Edits to a nanobody against a putative pterin-4-alpha-carbinolamine dehydratase

Target, a putative pterin-4-alpha-carbinolamine dehydratase from the Terrabacteria group (possibly one domain of the protein): MALLTPEEIRARLTALPDWHLAADGIRKTYSFPDFRKAINFVNAVADIAEARQHHPEIAIRYNKVTLTSLSHDVGQVTERDLELAEQLEQIPL

Starting binder, a 115-residue nanobody: QVQLQESGGGLVQPGGSLRLSCAASGSISSLVLVGWYRQPPGKQREWVATIFSSGDTNYADSVKGRFAISRDNAKNTVYLQMNDLKPEDTAVYYCNALGKLRTSWGQGTQVTVSS

Predicted starting complex, target first:
Amino acid sequence: MALLTPEEIRARLTALPDWHLAADGIRKTYSFPDFRKAINFVNAVADIAEARQHHPEIAIRYNKVTLTSLSHDVGQVTERDLELAEQLEQIPL
Amino acid sequence: QVQLQESGGGLVQPGGSLRLSCAASGSISSLVLVGWYRQPPGKQREWVATIFSSGDTNYADSVKGRFAISRDNAKNTVYLQMNDLKPEDTAVYYCNALGKLRTSWGQGTQVTVSS
């Protein structure tokens, strides 16, 4: 698996609205009109993550959901993290 | 990759009803979600309704209380029941399947609401 430079990661993130590179992975915070809609989103994220066998950290604060993805086996952001984010962006909000 | 075919569109008077169908070439029970979108004349495609694998549903505010999304897993078909139709509902309606690895779009079905 080829490792990505921070510059390559940032270039990929330009196509992913509001995802940014943080110290502990790539991250995005989603806001929803209410708690139930936030949970519907989290369940869709869970379906995708389980099928891909690559799971983000998920923080739920009422109507806000923060996703952070890192490839722990190599200790950095990889193609797997970016591909997960790309698919998650297809979930209608 | 699932192939999708919409049907059930047509011309209807304001206040009328139509039921759209989205027939899938494969199992819909393995999809993350299925959604309906519409593209009004001269406008961008907009989200209408979603049914998640859990059976939970979400609706755009403009259609809440008038439209109902449902599914029949045995027939691999998703439905959009559209009631109390308004001229603003005129659009090409598309179904979309979000699979675990890729998405699929149907070809669309025209709904026209006019007196």

The site was a helical surface of the target and an adjoining loop containing I91 and P92. In the starting model, the binder's CDR1 lay against target A44, I48 and P92, its CDR2 against N40, A44, D47 and P92, and its CDR3 against A51, Q87, Q90 and I91. Framework residue W47 of the binder also met P92. Residues were numbered sequentially along each chain, without an antibody numbering scheme.

All structures and binding effects were computational predictions, and none was measured experimentally. Each mutant was made from the best design so far, called the reference, and was compared with it. The starting binder was the first reference.

G99N/T103I was inferior by the score. In the reference, binder G99 in CDR3 made a backbone hydrogen bond to target Q87, while binder T103 both hydrogen-bonded to and rested against target Q90. The mutant could not be placed reliably on the target. Asparagine restricts the backbone more than glycine does, and isoleucine lacks threonine's hydroxyl, so either edit could have been responsible.

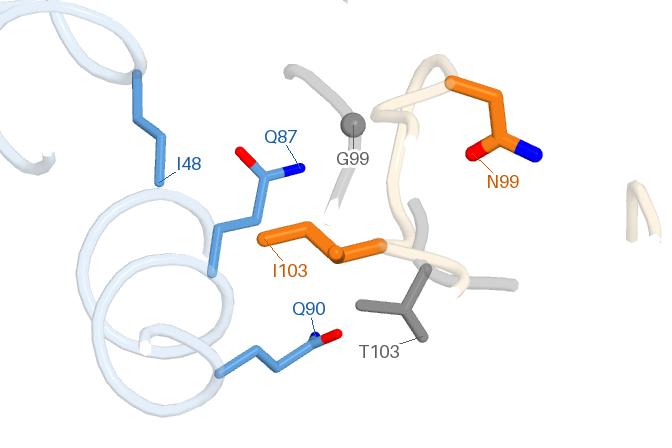
G99N/T103I near target I48, Q87 and Q90, with old side chains in gray, new ones in orange and target residues in blue. Only one of the repeated predictions is pictured each time, with dashes for its possible hydrogen bonds; a bond that most other predictions lack is treated as absent in the text.

V32L/L101I also proved inferior by the score. Binder V32 in CDR1 had sat against target A44 and I48, whereas L101 in CDR3 had only grazed target R52 and Q87. No dependable binding arrangement emerged. Both edits preserved hydrophobicity, which suggested a problem of size or branching, although their effects could not be separated.

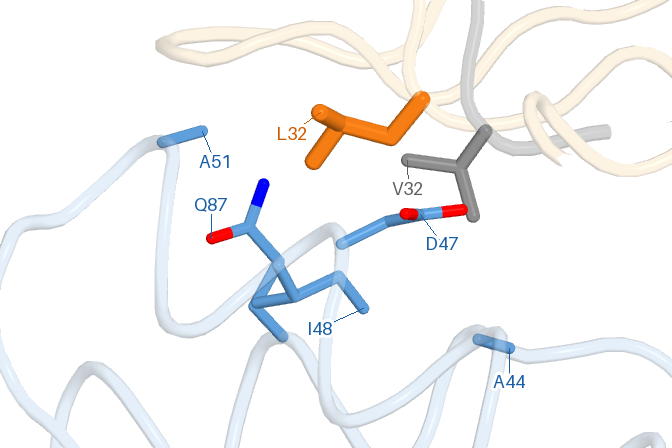
V32L beside target A44, D47, I48, A51 and Q87.

L33S gave a mutant inferior to the reference by the score. Binder L33 in CDR1 had made a nonpolar contact with the ring of target P92, and with serine the position of the binder became uncertain. A short, polar side chain probably could not cover that ring as leucine did.

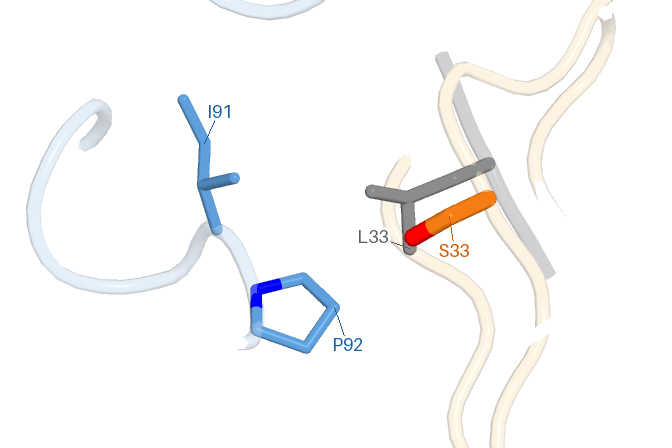
L33S beside target I91 and P92.

L33W, which enlarged the same residue, was likewise inferior by the score. The leucine contact with target P92 gave way to a complex that could not be modelled with confidence. Aromatic rings often stack well on proline, but the indole may have been too large for a spot that binder W47 and T50 also occupied.

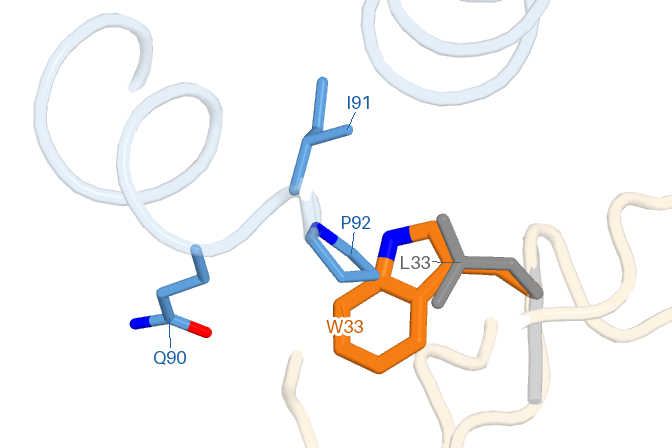
L33W beside target Q90, I91 and P92.

With L33Y, the mutant was again inferior by the score, and its interface was unresolved. As both a smaller residue and two aromatic ones had fared less well, target P92 appeared to suit the intermediate size and aliphatic shape of leucine.

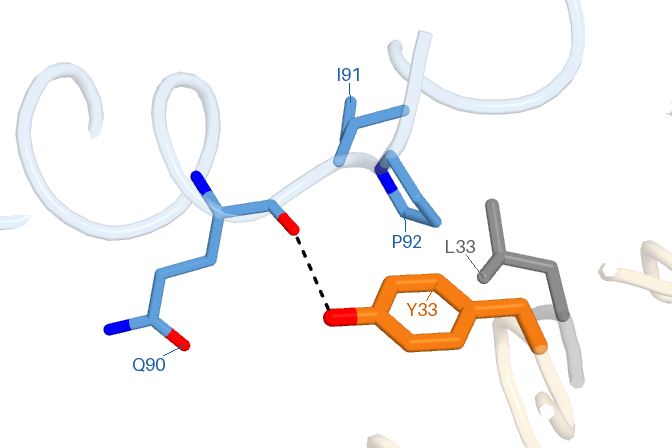
L33Y beside target Q90, I91 and P92.

The CDR3 pair L98Y/R102W was inferior by the score. Binder L98 had nestled against target Q90 and I91, and binder R102 had been at the margin of target Q87. The mutant had no well-defined docking position. Two large rings may have crowded this region, but neither edit was tested alone.

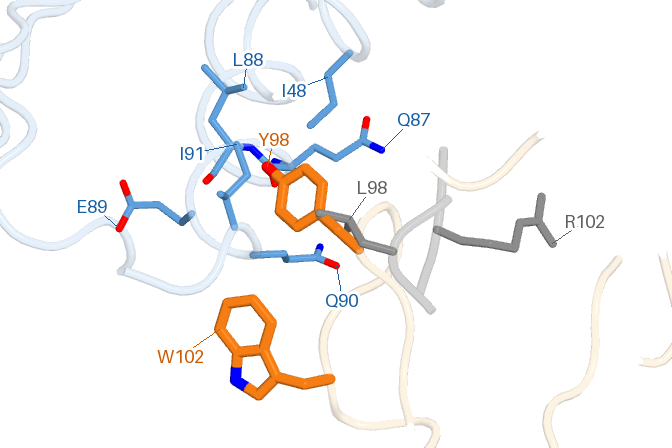
L98Y/R102W laid onto the reference pose, with target I48, Q87, L88, E89, Q90 and I91.

L101F was superior by the score and became the reference. Whereas leucine had only brushed target R52 and Q87, phenylalanine lay against A51 and R52, and its backbone hydrogen-bonded to R52. The broad ring plausibly made better use of the alanine methyl group and the long arginine side chain. The gain came despite the loss of a backbone hydrogen bond between binder K100 and target Q87.

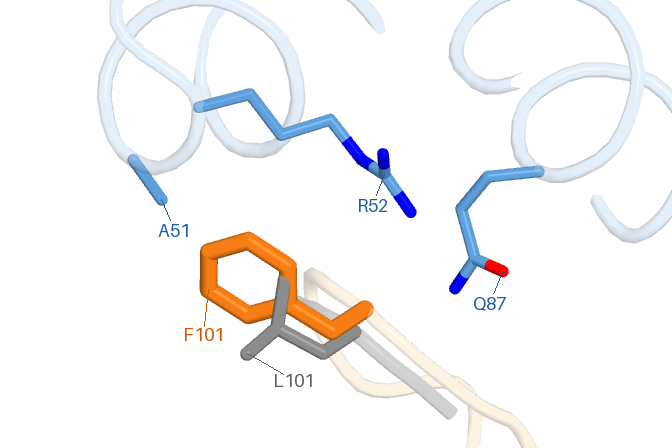
L101F beside target A51, R52 and Q87.

G99A, made on this L101F background, was markedly inferior by the score. Glycine had offered its backbone to target Q87, and one added methyl group left the complex without a reliable model. The CDR3 loop may have needed a backbone shape, or a closeness of approach, that only glycine allowed. This would also fit the earlier mutant containing G99N.

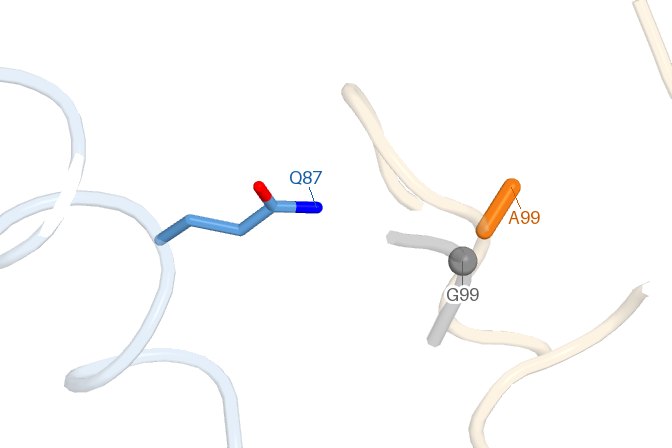
G99A beside target Q87.

F101D was inferior by a wide margin in the score. The phenylalanine contacts with target A51 and R52 were replaced by no trustworthy interface. Although aspartate could in principle pair with R52, the result suggested that nonpolar coverage mattered more here than complementary charge.

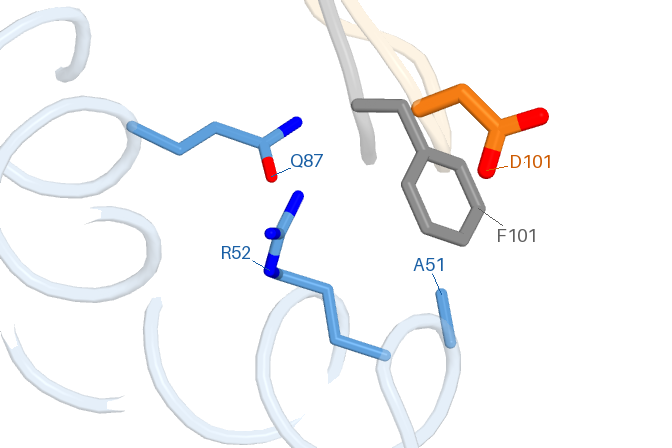
F101D beside target A51, R52 and Q87.

T50M yielded a mutant far inferior by the score. Binder T50 in CDR2 had rested on target P92, and the methionine version could not be positioned with any certainty. The longer side chain may have overfilled the space around the proline, and it also lacked the branching that helps threonine support a beta strand.

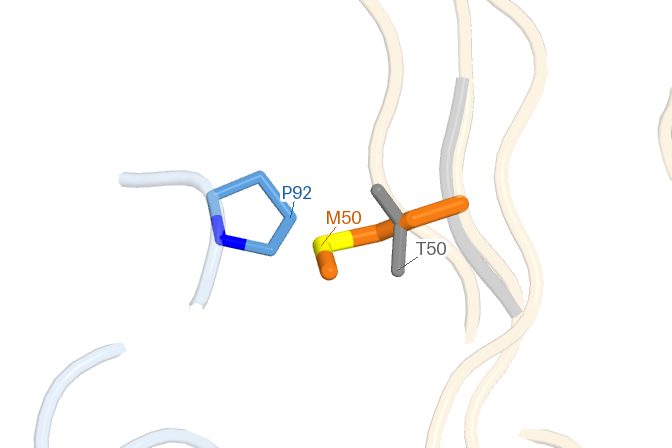
T50M laid onto the reference pose, with target P92.

F52E, also in CDR2, was strongly inferior by the score. In the current reference, binder F52 lay against target N40, while the mutant gave no convincing complex. Glutamate removed a flat nonpolar surface and probably put a charge where shedding water was costly.

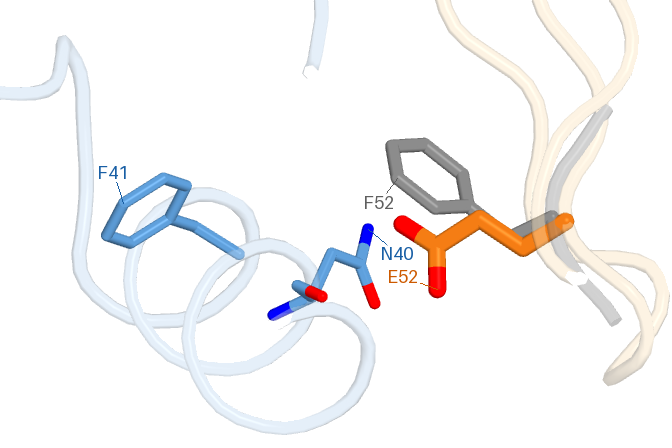
F52E laid onto the reference pose, with target N40 and F41.

L33R was far inferior by the score. As with the other replacements of this leucine, the contact with target P92 gave way to an uncertain placement. A long, charged side chain seemed a poor match for the proline ring. The larger drop did not establish arginine as the least suitable replacement, because the reference had changed since the earlier ones.

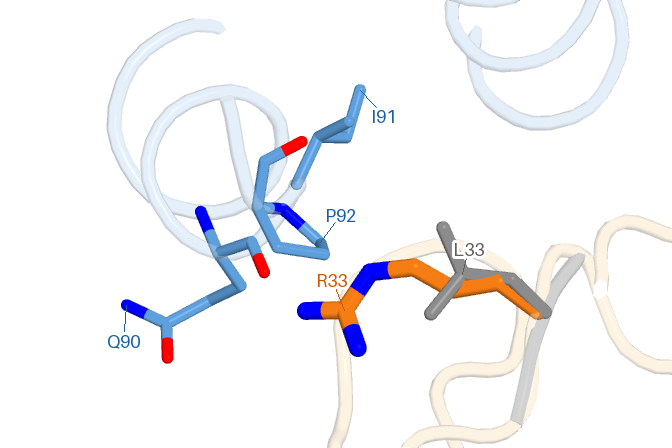
L33R laid onto the reference pose, with target Q90, I91 and P92.

F52H retained an aromatic ring but was also substantially inferior by the score. No credible arrangement replaced the one in which phenylalanine covered target N40. Histidine is smaller and more polar, so this result and F52E together pointed to a need for a sizeable hydrophobic face.

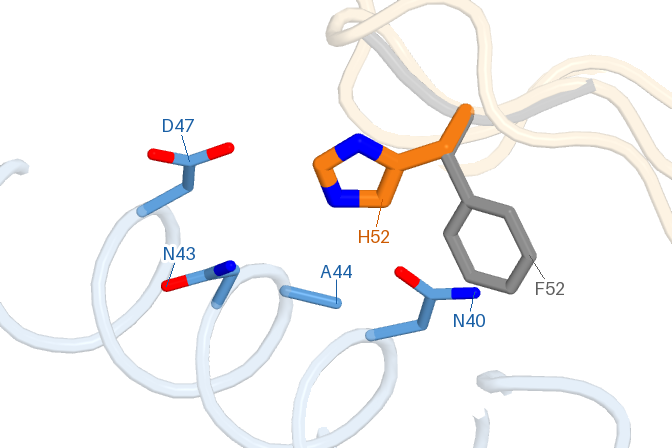
F52H laid onto the reference pose, with target N40, N43, A44 and D47.

N58D was superior by the score and was carried forward with L101F. Binder N58 in CDR2 had hydrogen-bonded to target N40 in the starting model, but in the current reference it lay against target K37. Aspartate kept that contact and added a salt bridge to the lysine. Complementary charge with almost no change in shape was the likely benefit, even though binder V32 lost contact with target I48.

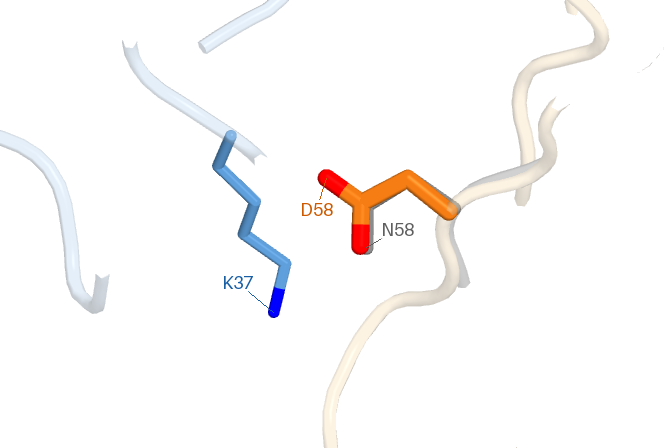
N58D beside target K37.

By the score, S53L was far inferior to the new reference. Binder S53 in CDR2 now made only slight contact with target D47, yet leucine left the binding geometry undetermined. So small a lost contact did not explain the drop. A hydrophobic group next to the aspartate may have hindered its hydration while offering no polar partner.

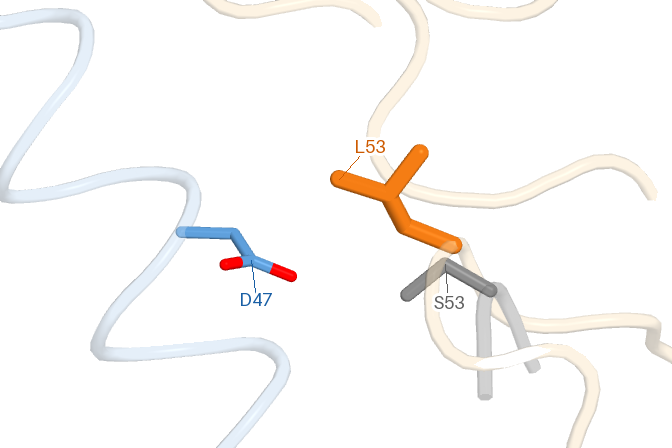
S53L beside target D47.

K100P was superior by the score and joined the retained edits. Both lysine and proline at this CDR3 position touched target A51 and made a backbone hydrogen bond to target R52, so the direct contacts did not account for the gain. Proline may have stiffened the loop in a suitable shape, and it removed a positive charge near R52. Elsewhere, binder V32 regained target I48, S53 hydrogen-bonded to target D47, and the R102 backbone bonded to target Q87. Binder D58 no longer lay as closely against target K37.

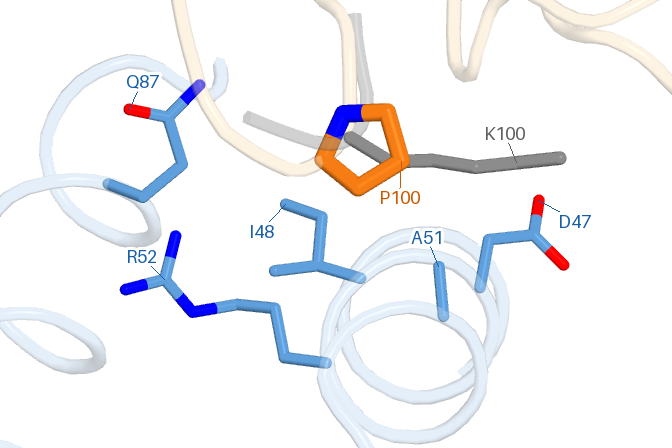
K100P beside target D47, I48, A51, R52 and Q87.

P100I/R102T was inferior by the score. Isoleucine kept the proline's contact with target A51 and its backbone bond to R52, and added side-chain contacts with I48 and R52. Threonine preserved the backbone bond to target Q87, but binder F101 lost its contact with A51. More contact at position 100 therefore did not ensure a better design. Loss of proline's rigidity was one possible cause, although R102T could have contributed.

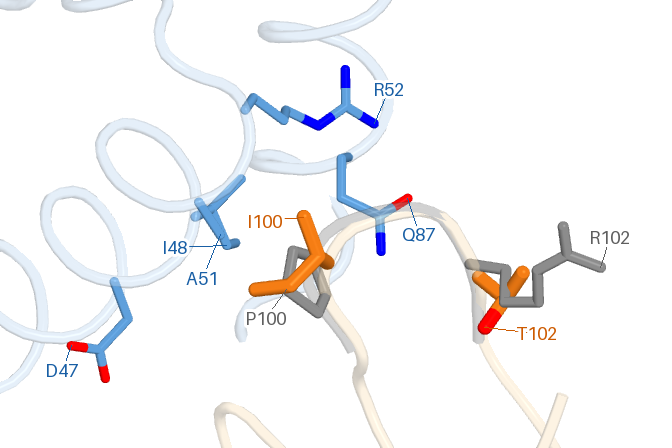
P100I/R102T beside target D47, I48, A51, R52 and Q87.

The CDR2 pair S53R/D56Y was superior by the score and became the reference. At binder position 53, the hydrogen bond to target D47 became a salt bridge. At position 56, an aspartate that had scarcely reached target N40 became a tyrosine lying against R36 and N40. Binder L33, F52 and L98 gained contacts with target I91, A44 and Q87, respectively, and binder K64 was no longer close to the like charge of target K37. Charge pairing and broader surface contact were both plausible benefits, but this mutant could not distinguish them.

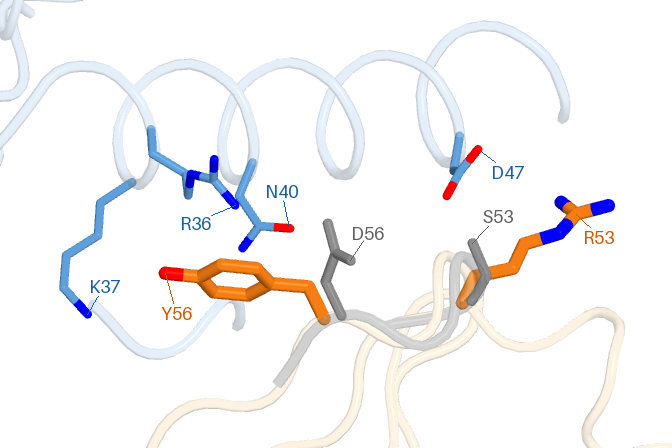
S53R/D56Y beside target R36, K37, N40 and D47.

Y56E was about level with the reference by the score and was not retained. Glutamate still touched target N40 but lost the contact with R36 and formed no salt bridge to it. The L33 contact with target I91 and the L98 contact with target Q87 disappeared, and binder K64 again approached target K37. These features, and the tyrosine ring itself, thus appeared dispensable. This hinted that R53 supplied much of the preceding gain, though S53R was never tested alone.

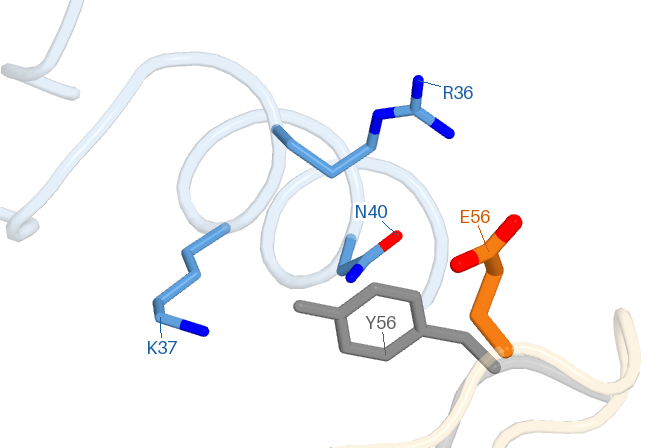
Y56E beside target R36, K37 and N40.

The best design overall carried S53R/D56Y/N58D/K100P/L101F. It was far superior to the starting binder by the score, and its interface was predicted with confidence.

Final binder: QVQLQESGGGLVQPGGSLRLSCAASGSISSLVLVGWYRQPPGKQREWVATIFRSGYTDYADSVKGRFAISRDNAKNTVYLQMNDLKPEDTAVYYCNALGPFRTSWGQGTQVTVSS

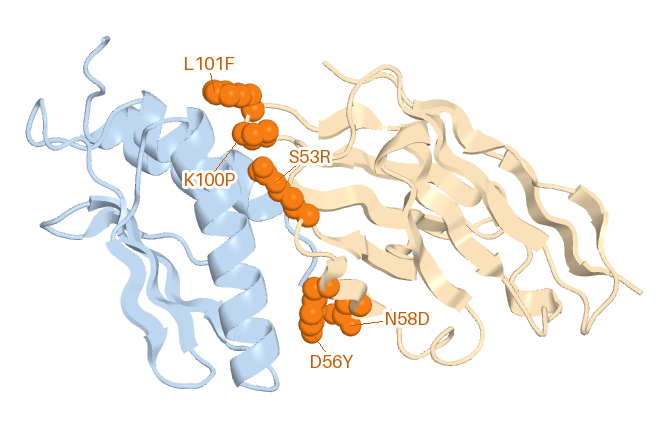
The final complex, with the target in pale blue, the binder in pale orange and the side chains that differ from the start as orange spheres.

Overall, the predictions favored a closely fitted, largely nonpolar center. Target I91 and P92 were covered by binder L33, W47, T50 and L98, with leucine preferred at position 33 and threonine over methionine at 50. Binder V32 and F52 covered the helix around target N40, A44 and I48, and position 52 favored a hydrophobic ring. In CDR3, the predictions favored glycine at 99 against target Q87, followed by proline at 100 and phenylalanine at 101 against target A51 and R52. The preferred design also matched two target charges, with binder D58 opposite K37 and binder R53 opposite D47, while position 56 accepted either tyrosine or glutamate.

The changes predicted to weaken binding were added bulk around target P92, a side chain at binder position 99, the polar or charged replacements tried at 33, 52 and 101, and leucine facing target D47. In the models, this target favored a binder that kept its snug central contacts and added complementary charge and aromatic surface at the edges.